Thioredoxin from Aeromonas gives a binder a mixed surface to solve. Around its redox-active pair of cysteines, a tryptophan, a proline and stretches of loop backbone lie alongside both acidic and basic side chains. A nanobody docking here has to fit the greasy parts while accommodating the charges. Every structure and every change in binding below comes from a computational model judging predicted interfaces, and none is measured.

The target: MSNIIKATSAEHCKEQMKSGIVILDFYADWCGPCKILSPVLEQISEEYLDKVRVIKVDVDNDELKPLVTAHRVRGIPTLVFLKDGEVVSTVNGITSKQNIIDKFENL

The starting nanobody: QVQLQESGGGLVQPGGSLRLSCAASGDISSFMAMGWYRQSPGKQRELVATITRDGRTWHVYSVKGRFTISRENAKNAWYLQMNSLKPEDTGVYYCHAAISIFRRSWGQGTQVTVSS

Predicted structure:
Amino acid sequence: MSNIIKATSAEHCKEQMKSGIVILDFYADWCGPCKILSPVLEQISEEYLDKVRVIKVDVDNDELKPLVTAHRVRGIPTLVFLKDGEVVSTVNGITSKQNIIDKFENL
Amino acid sequence: QVQLQESGGGLVQPGGSLRLSCAASGDISSFMAMGWYRQSPGKQRELVATITRDGRTWHVYSVKGRFTISRENAKNAWYLQMNSLKPEDTGVYYCHAAISIFRRSWGQGTQVTVSS
Repeated sequence: MSNIIKATSAEHCKEQMKSGIVILDFYADWCGPCKILSPVLEQISEEYLDKVRVIKVDVDNDELKPLVTAHRVRGIPTLVFLKDGEVVSTVNGITSKQNIIDKFENL
Repeated sequence: QVQLQESGGGLVQPGGSLRLSCAASGDISSFMAMGWYRQSPGKQRELVATITRDGRTWHVYSVKGRFTISRENAKNAWYLQMNSLKPEDTGVYYCHAAISIFRRSWGQGTQVTVSS
């Protein structure tokens, strides 16, 4: 069972991100570094069950384009960290598992 | 609109090599990523290899160690060196550019056939 949510629309994602600790993962199929990061996010979602929610946002999905634009995402992977609907940090490009944990662990 | 044109496909025996080239009509130095996809008969198009603006590469597991993506920014081109070719590598190969977050360009495709 995956703790990873795949966003289906901008509205679906907004509902899922408005409370708690959330990581938005902006990705695409053509993005090699995104493929490296994906299993790291799965590990984190399993290890931090009930602490953090990971939402994957496919930038090639037209229904999600408003989110890509609203967060001013210009490159991928991009990780956006939120607490209770507010953006608290953004990581551009591939990064380590520990750096990701450091961004949300004490929120 | 950036135009992409592949070359270098063809018929080759198992164990042989081919080098695919993709020529872009504009400056590639700012593209987010450049890559190669393939579509085998009866299958969905799959990403084979990609190279990012900073030079990082990725290759799908089935071609790792046999195929190498590279680029030449000065020539507005990128390449796929395909060694130790197998019948399973048969398909239409497309070059692809992620120019920006929402802008893509595709080549027309070049046939690669690996058969004895």

Residues are numbered sequentially along each chain, not by an antibody scheme. Each candidate is one edit to the incumbent, the best design so far.

## Candidate 1: W58R

The binder's W58, in CDR2, rests against the target's G32 and K35. W58R probably makes a far worse binder. The model cannot place it reliably, perhaps because a broad ring has given way to a flexible positive charge beside a lysine.

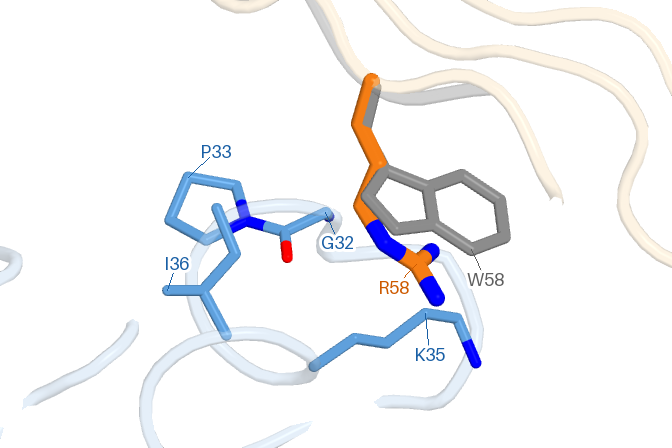
W58R laid onto the earlier pose near G32, P33, K35 and I36, with the old side chain gray, the new one orange and target residues blue. In every panel, a dashed line is a polar contact in that particular model; the text follows the consensus of the predictions, so the two can differ.

## Candidate 2: R103S

The binder's R103, in CDR3, has no lasting contact with the target. With R103S, predicted binding ends up better, and this becomes the incumbent. Serine makes no steady contact either, although the binder's T50 now meets the target's W30. Any benefit is presumably indirect, perhaps through the loop's shape.

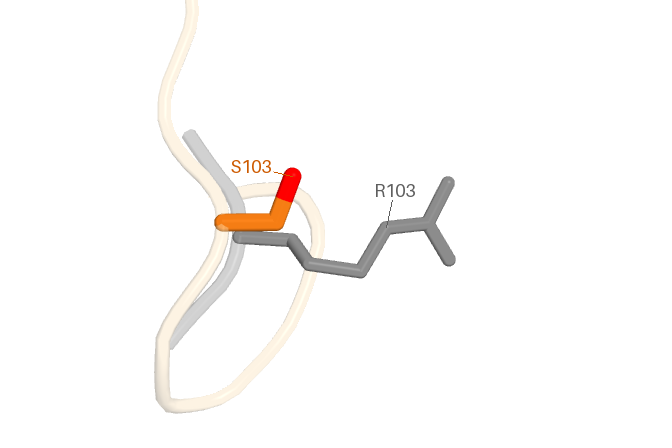
R103S, with no target residue close enough to draw.

## Candidate 3: R104G

Next along CDR3, R104 lies against the target's W30 and forms a salt bridge with its D60. The binder bearing R104G is expected to stick far worse than the incumbent. No dependable pose emerges. Glycine can supply neither interaction and may also loosen the loop.

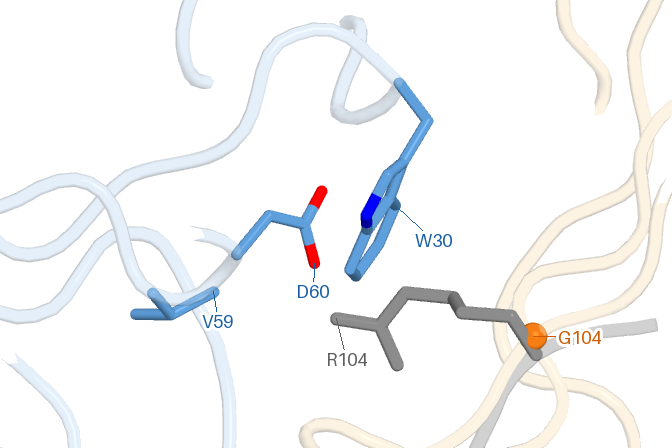
R104G near the target's W30, V59 and D60.

## Candidate 4: M32L

In CDR1, M32 touches the target's W30 and G75. M32L outperforms the incumbent in the prediction and replaces it. Leucine keeps W30, while the binder's I101 takes over G75 and its T50 trades packing against W30 for a hydrogen bond to that residue's backbone. The shorter, less flexible side chain may let its neighbours settle.

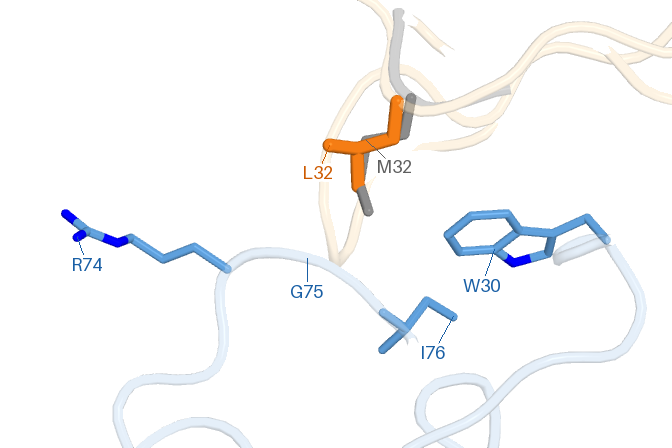
M32L near the target's W30, R74, G75 and I76.

## Candidate 5: F102Y

The CDR3 residue F102 leans on K65 and V68 in a target helix. After F102Y, the binder is predicted to hold on more loosely than the incumbent. Tyrosine keeps V68 but loses K65, so the added hydroxyl may nudge the ring out of position.

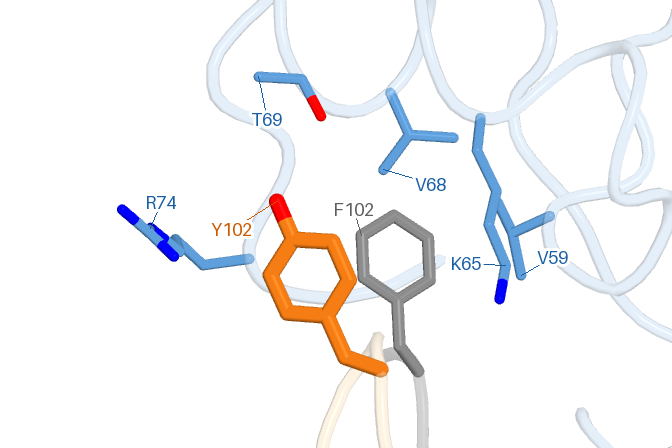
F102Y near the target's V59, K65, V68, T69 and R74.

## Candidate 6: A33W

The small A33 of CDR1 sits against the target's W30. A33W likely gives a far worse binder. The new ring reaches the target's C31 and P33 instead. The binder's L32 loses W30, its T50 loses the backbone bond, and its framework Y37 swaps a hydrogen bond to the target's D29 for bonds to the backbone of W30 and G32. The bulk seems to force a different seating.

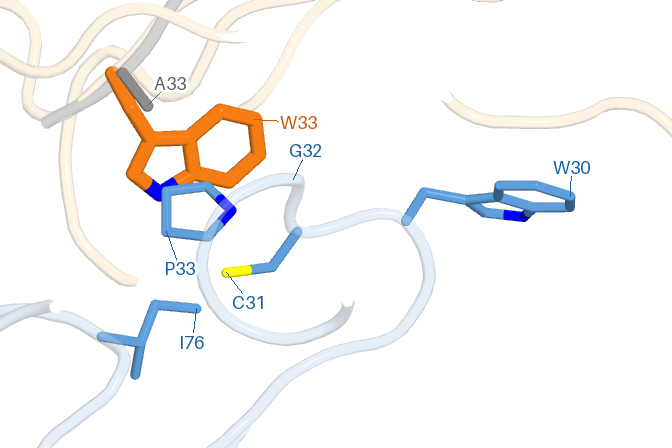
A33W near the target's W30, C31, G32, P33 and I76, with the old binder laid onto the new pose.

## Candidate 7: W58E

This edit puts an acid in place of the CDR2 tryptophan that covers the target's G32 and K35. With W58E, modelled binding comes out far worse, and the docking is uncertain. Glutamate could in principle pair with K35, but both charges have now fared badly, which suggests that the ring's flat surface is what matters.

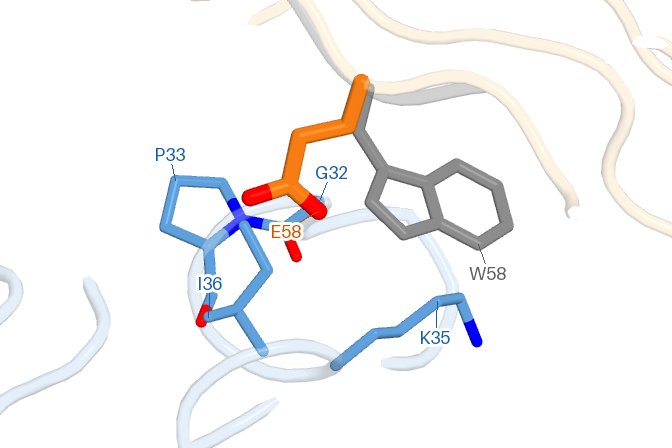
W58E laid onto the earlier pose near the target's G32, P33, K35 and I36.

## Candidate 8: F102V

Valine replaces the CDR3 ring that touches the target's K65 and V68. The F102V binder is predicted to stick far worse than the incumbent. Valine keeps no steady contact, while the binder's I101 picks up the target's V68 and I76. Staying hydrophobic is apparently not enough, and valine may lack the shape to meet the helix.

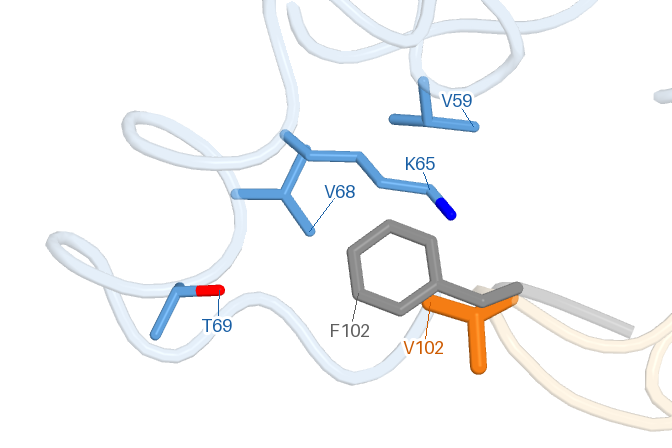
F102V near the target's V59, K65, V68 and T69.

## Candidate 9: R104H

The binder's R104 spans the target's W30 and D60. R104H underperforms the incumbent in the model. Histidine still lies against W30, and the binder's I101 gains the target's I76, but the salt bridge is gone. A shorter, mostly neutral ring seems to do part of arginine's job, which would explain a milder loss than with glycine.

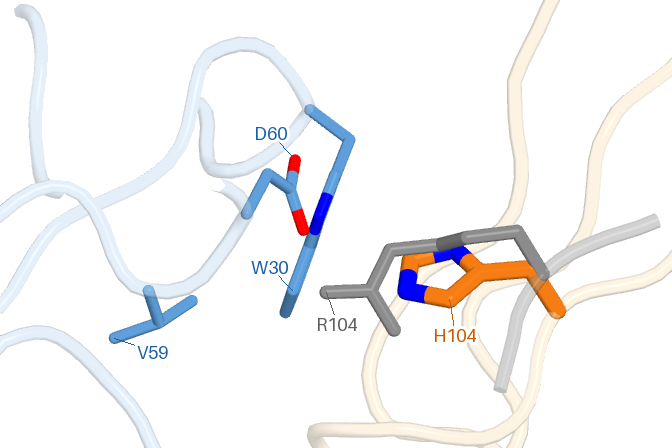
R104H near the target's W30, V59 and D60.

## Candidate 10: I101A

From CDR3, I101 nestles among the target's V59, V73, R74 and G75. After I101A, the computed grip is far looser than the incumbent's. The model finds no trustworthy arrangement, probably because a methyl group cannot fill the space between these loop residues.

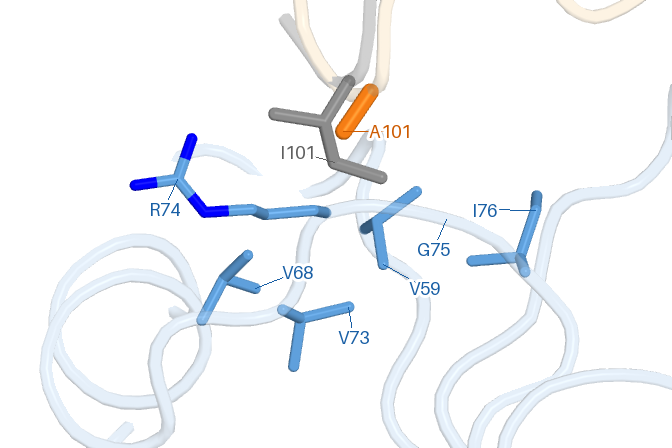
I101A near the target's V59, V68, V73, R74, G75 and I76.

## Candidate 11: A33V

Here the CDR1 alanine touching the target's W30 grows by two methyl groups. A33V is probably a far worse binder. Valine still meets W30, and the binder's R56 gains the target's I94, but the binder's L32 contact with W30 and its hydrogen bonds from Y37 and T50 disappear. Even modest growth appears to push the surfaces out of register.

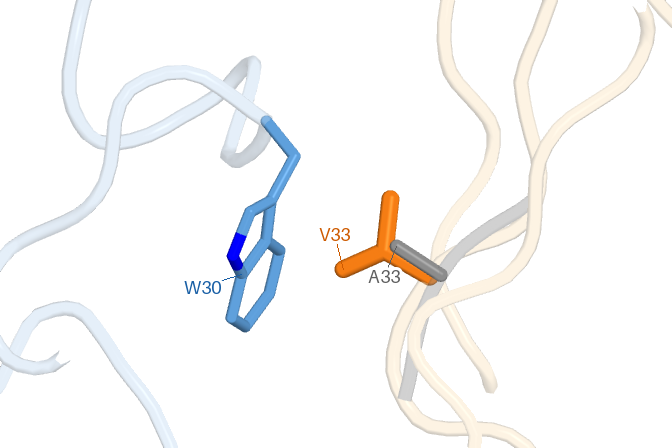
A33V beside the target's W30.

## Candidate 12: F102D

Aspartate takes the place of the binder's F102, which rests on the target's K65 and V68. With F102D, expected binding ends up worse. The acid only grazes K65, forming no salt bridge, and the binder's T50 loses its backbone bond. A nearby opposite charge seems a poor exchange for the ring's packing.

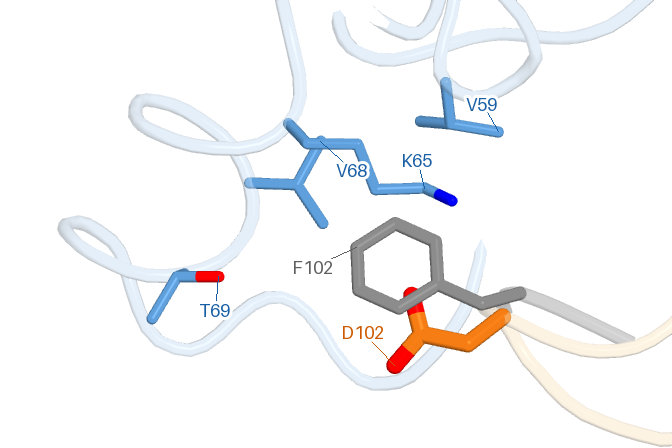
F102D near the target's V59, K65, V68 and T69.

## Candidate 13: F102I

Isoleucine now stands in for the same ring, against the target's K65 and V68. The binder carrying F102I is modelled as sticking far worse than the incumbent. Isoleucine just brushes K65. The binder's L47 and I101 gain the target's D29 and I76 respectively, while its Y37 loses the bond to D29. Both valine and isoleucine fare worse than aspartate, hinting that branching next to the backbone distorts this loop.

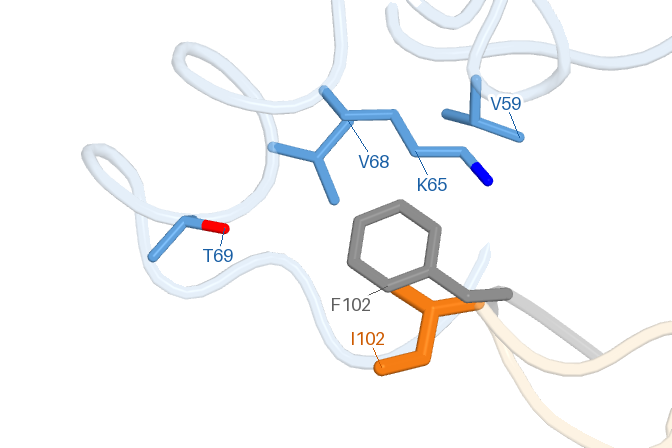
F102I near the target's V59, K65, V68 and T69.

## Candidate 14: A33F

This edit sets a phenyl ring where the binder's A33 meets the target's W30. A33F falls far short of the incumbent in the prediction. Phenylalanine touches the target's W30, C31, P33 and I76, yet the binder's L32, Y37 and T50 lose the same interactions as with valine. Extra contacts at one position seem not to repay crowding out the neighbours.

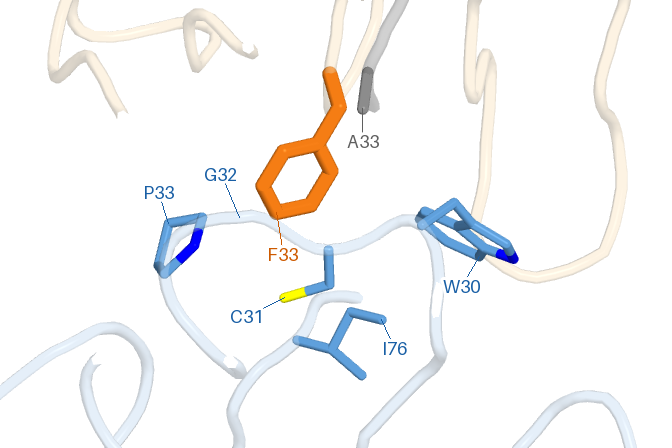
A33F near the target's W30, C31, G32, P33 and I76.

## Candidate 15: T50S

In CDR2, T50 hydrogen-bonds to the backbone of the target's W30. After T50S, the binder is predicted to hold on more tightly, and it becomes the incumbent. Serine only skims the target's W30 and G32, without that bond, so the contacts do not explain the gain. Removing a methyl group may relieve a tight fit.

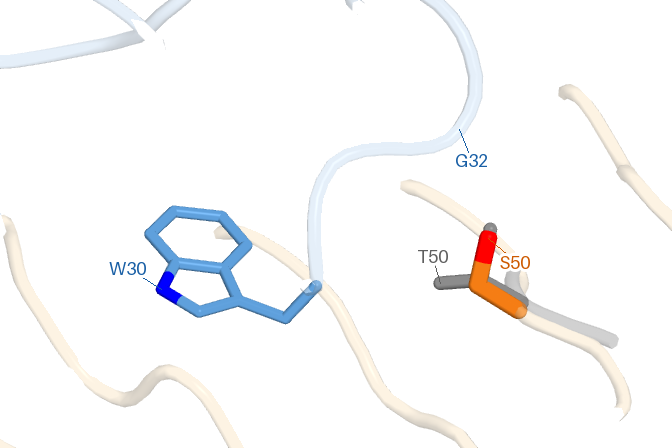
T50S near the target's W30 and G32.

## Candidate 16: S50L

The binder's S50 sits just within reach of the target's W30 and G32. S50L likely makes a far worse binder, and the model cannot settle on a pose. Together with serine's edge over threonine, this suggests there is little room against the target's backbone here.

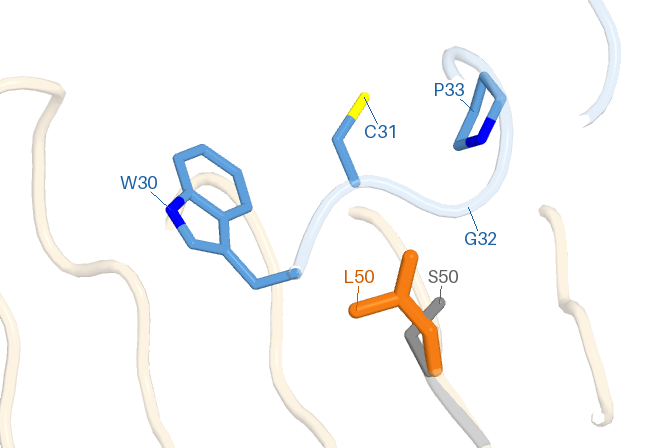
S50L laid onto the earlier pose near the target's W30, C31, G32 and P33.

## Candidate 17: F102R

A long basic side chain replaces the CDR3 ring lying on the target's K65 and V68. With F102R, predicted binding comes out worse. Arginine lies along K65 and hydrogen-bonds to the target's T69, but it gives up V68 and brings two positive charges together. Those costs probably outweigh the new bond.

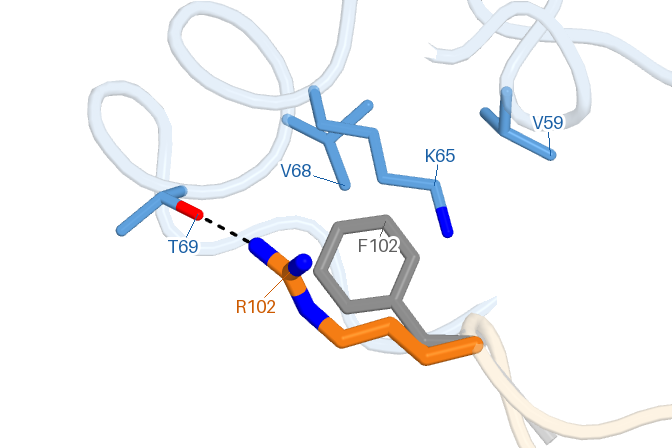
F102R near the target's V59, K65, V68 and T69.

## Candidate 18: R104D

This edit reverses the charge of the binder's R104, partner to the target's W30 and D60. The R104D binder is expected to stick far worse than the incumbent. No credible pose appears. Aspartate would offer W30 little surface and would likely repel D60.

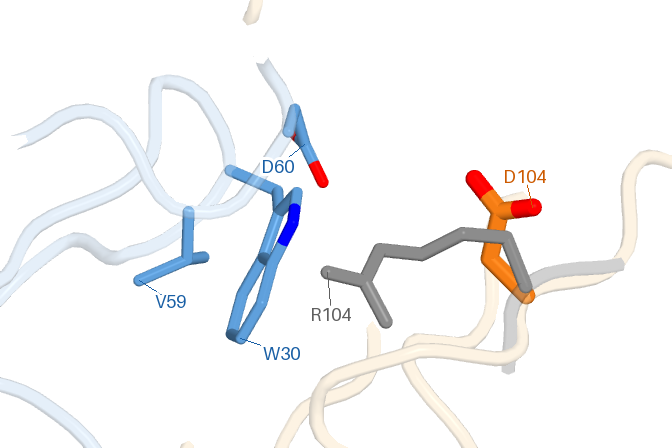
R104D near the target's W30, V59 and D60.

## What the target wants

The best design carries R103S, M32L and T50S. It is predicted to bind far better than the start, with a confidently modelled interface.

Its sequence: QVQLQESGGGLVQPGGSLRLSCAASGDISSFLAMGWYRQSPGKQRELVASITRDGRTWHVYSVKGRFTISRENAKNAWYLQMNSLKPEDTGVYYCHAAISIFSRSWGQGTQVTVSS

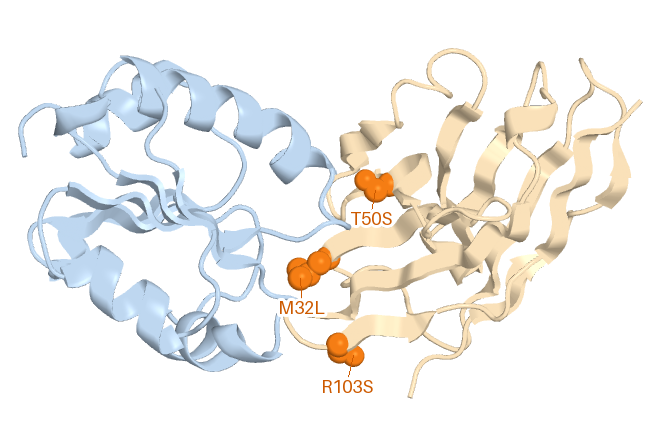
The final complex, with the target pale blue, the binder pale orange and the side chains that differ from the start as orange spheres.

The predictions favor a close fit around the target's W30, which is surrounded by the binder's L32, A33, L47, H96, A98 and R104. They prefer leucine to methionine at binder position 32, and small side chains nearby: alanine at 33 and serine at 50. Position 104 does best with arginine, which can both lie against W30 and pair with the target's D60.

Farther out, the model favors hydrophobic side chains of particular shapes: tryptophan at 58 over the target's G32 and K35, isoleucine at 101 among its V59, V73, R74 and G75, and phenylalanine at 102 against its K65 and V68. Serine is preferred to arginine at 103, despite making no steady contact. The binder's Y37 also bonds to the target's D29, and its T52 touches P33, though neither was edited.

The predictions argue against added bulk at 33 or 50, either charge at 58 or 102, valine or isoleucine at 102, trimming 101 to alanine, and removing or reversing the charge at 104.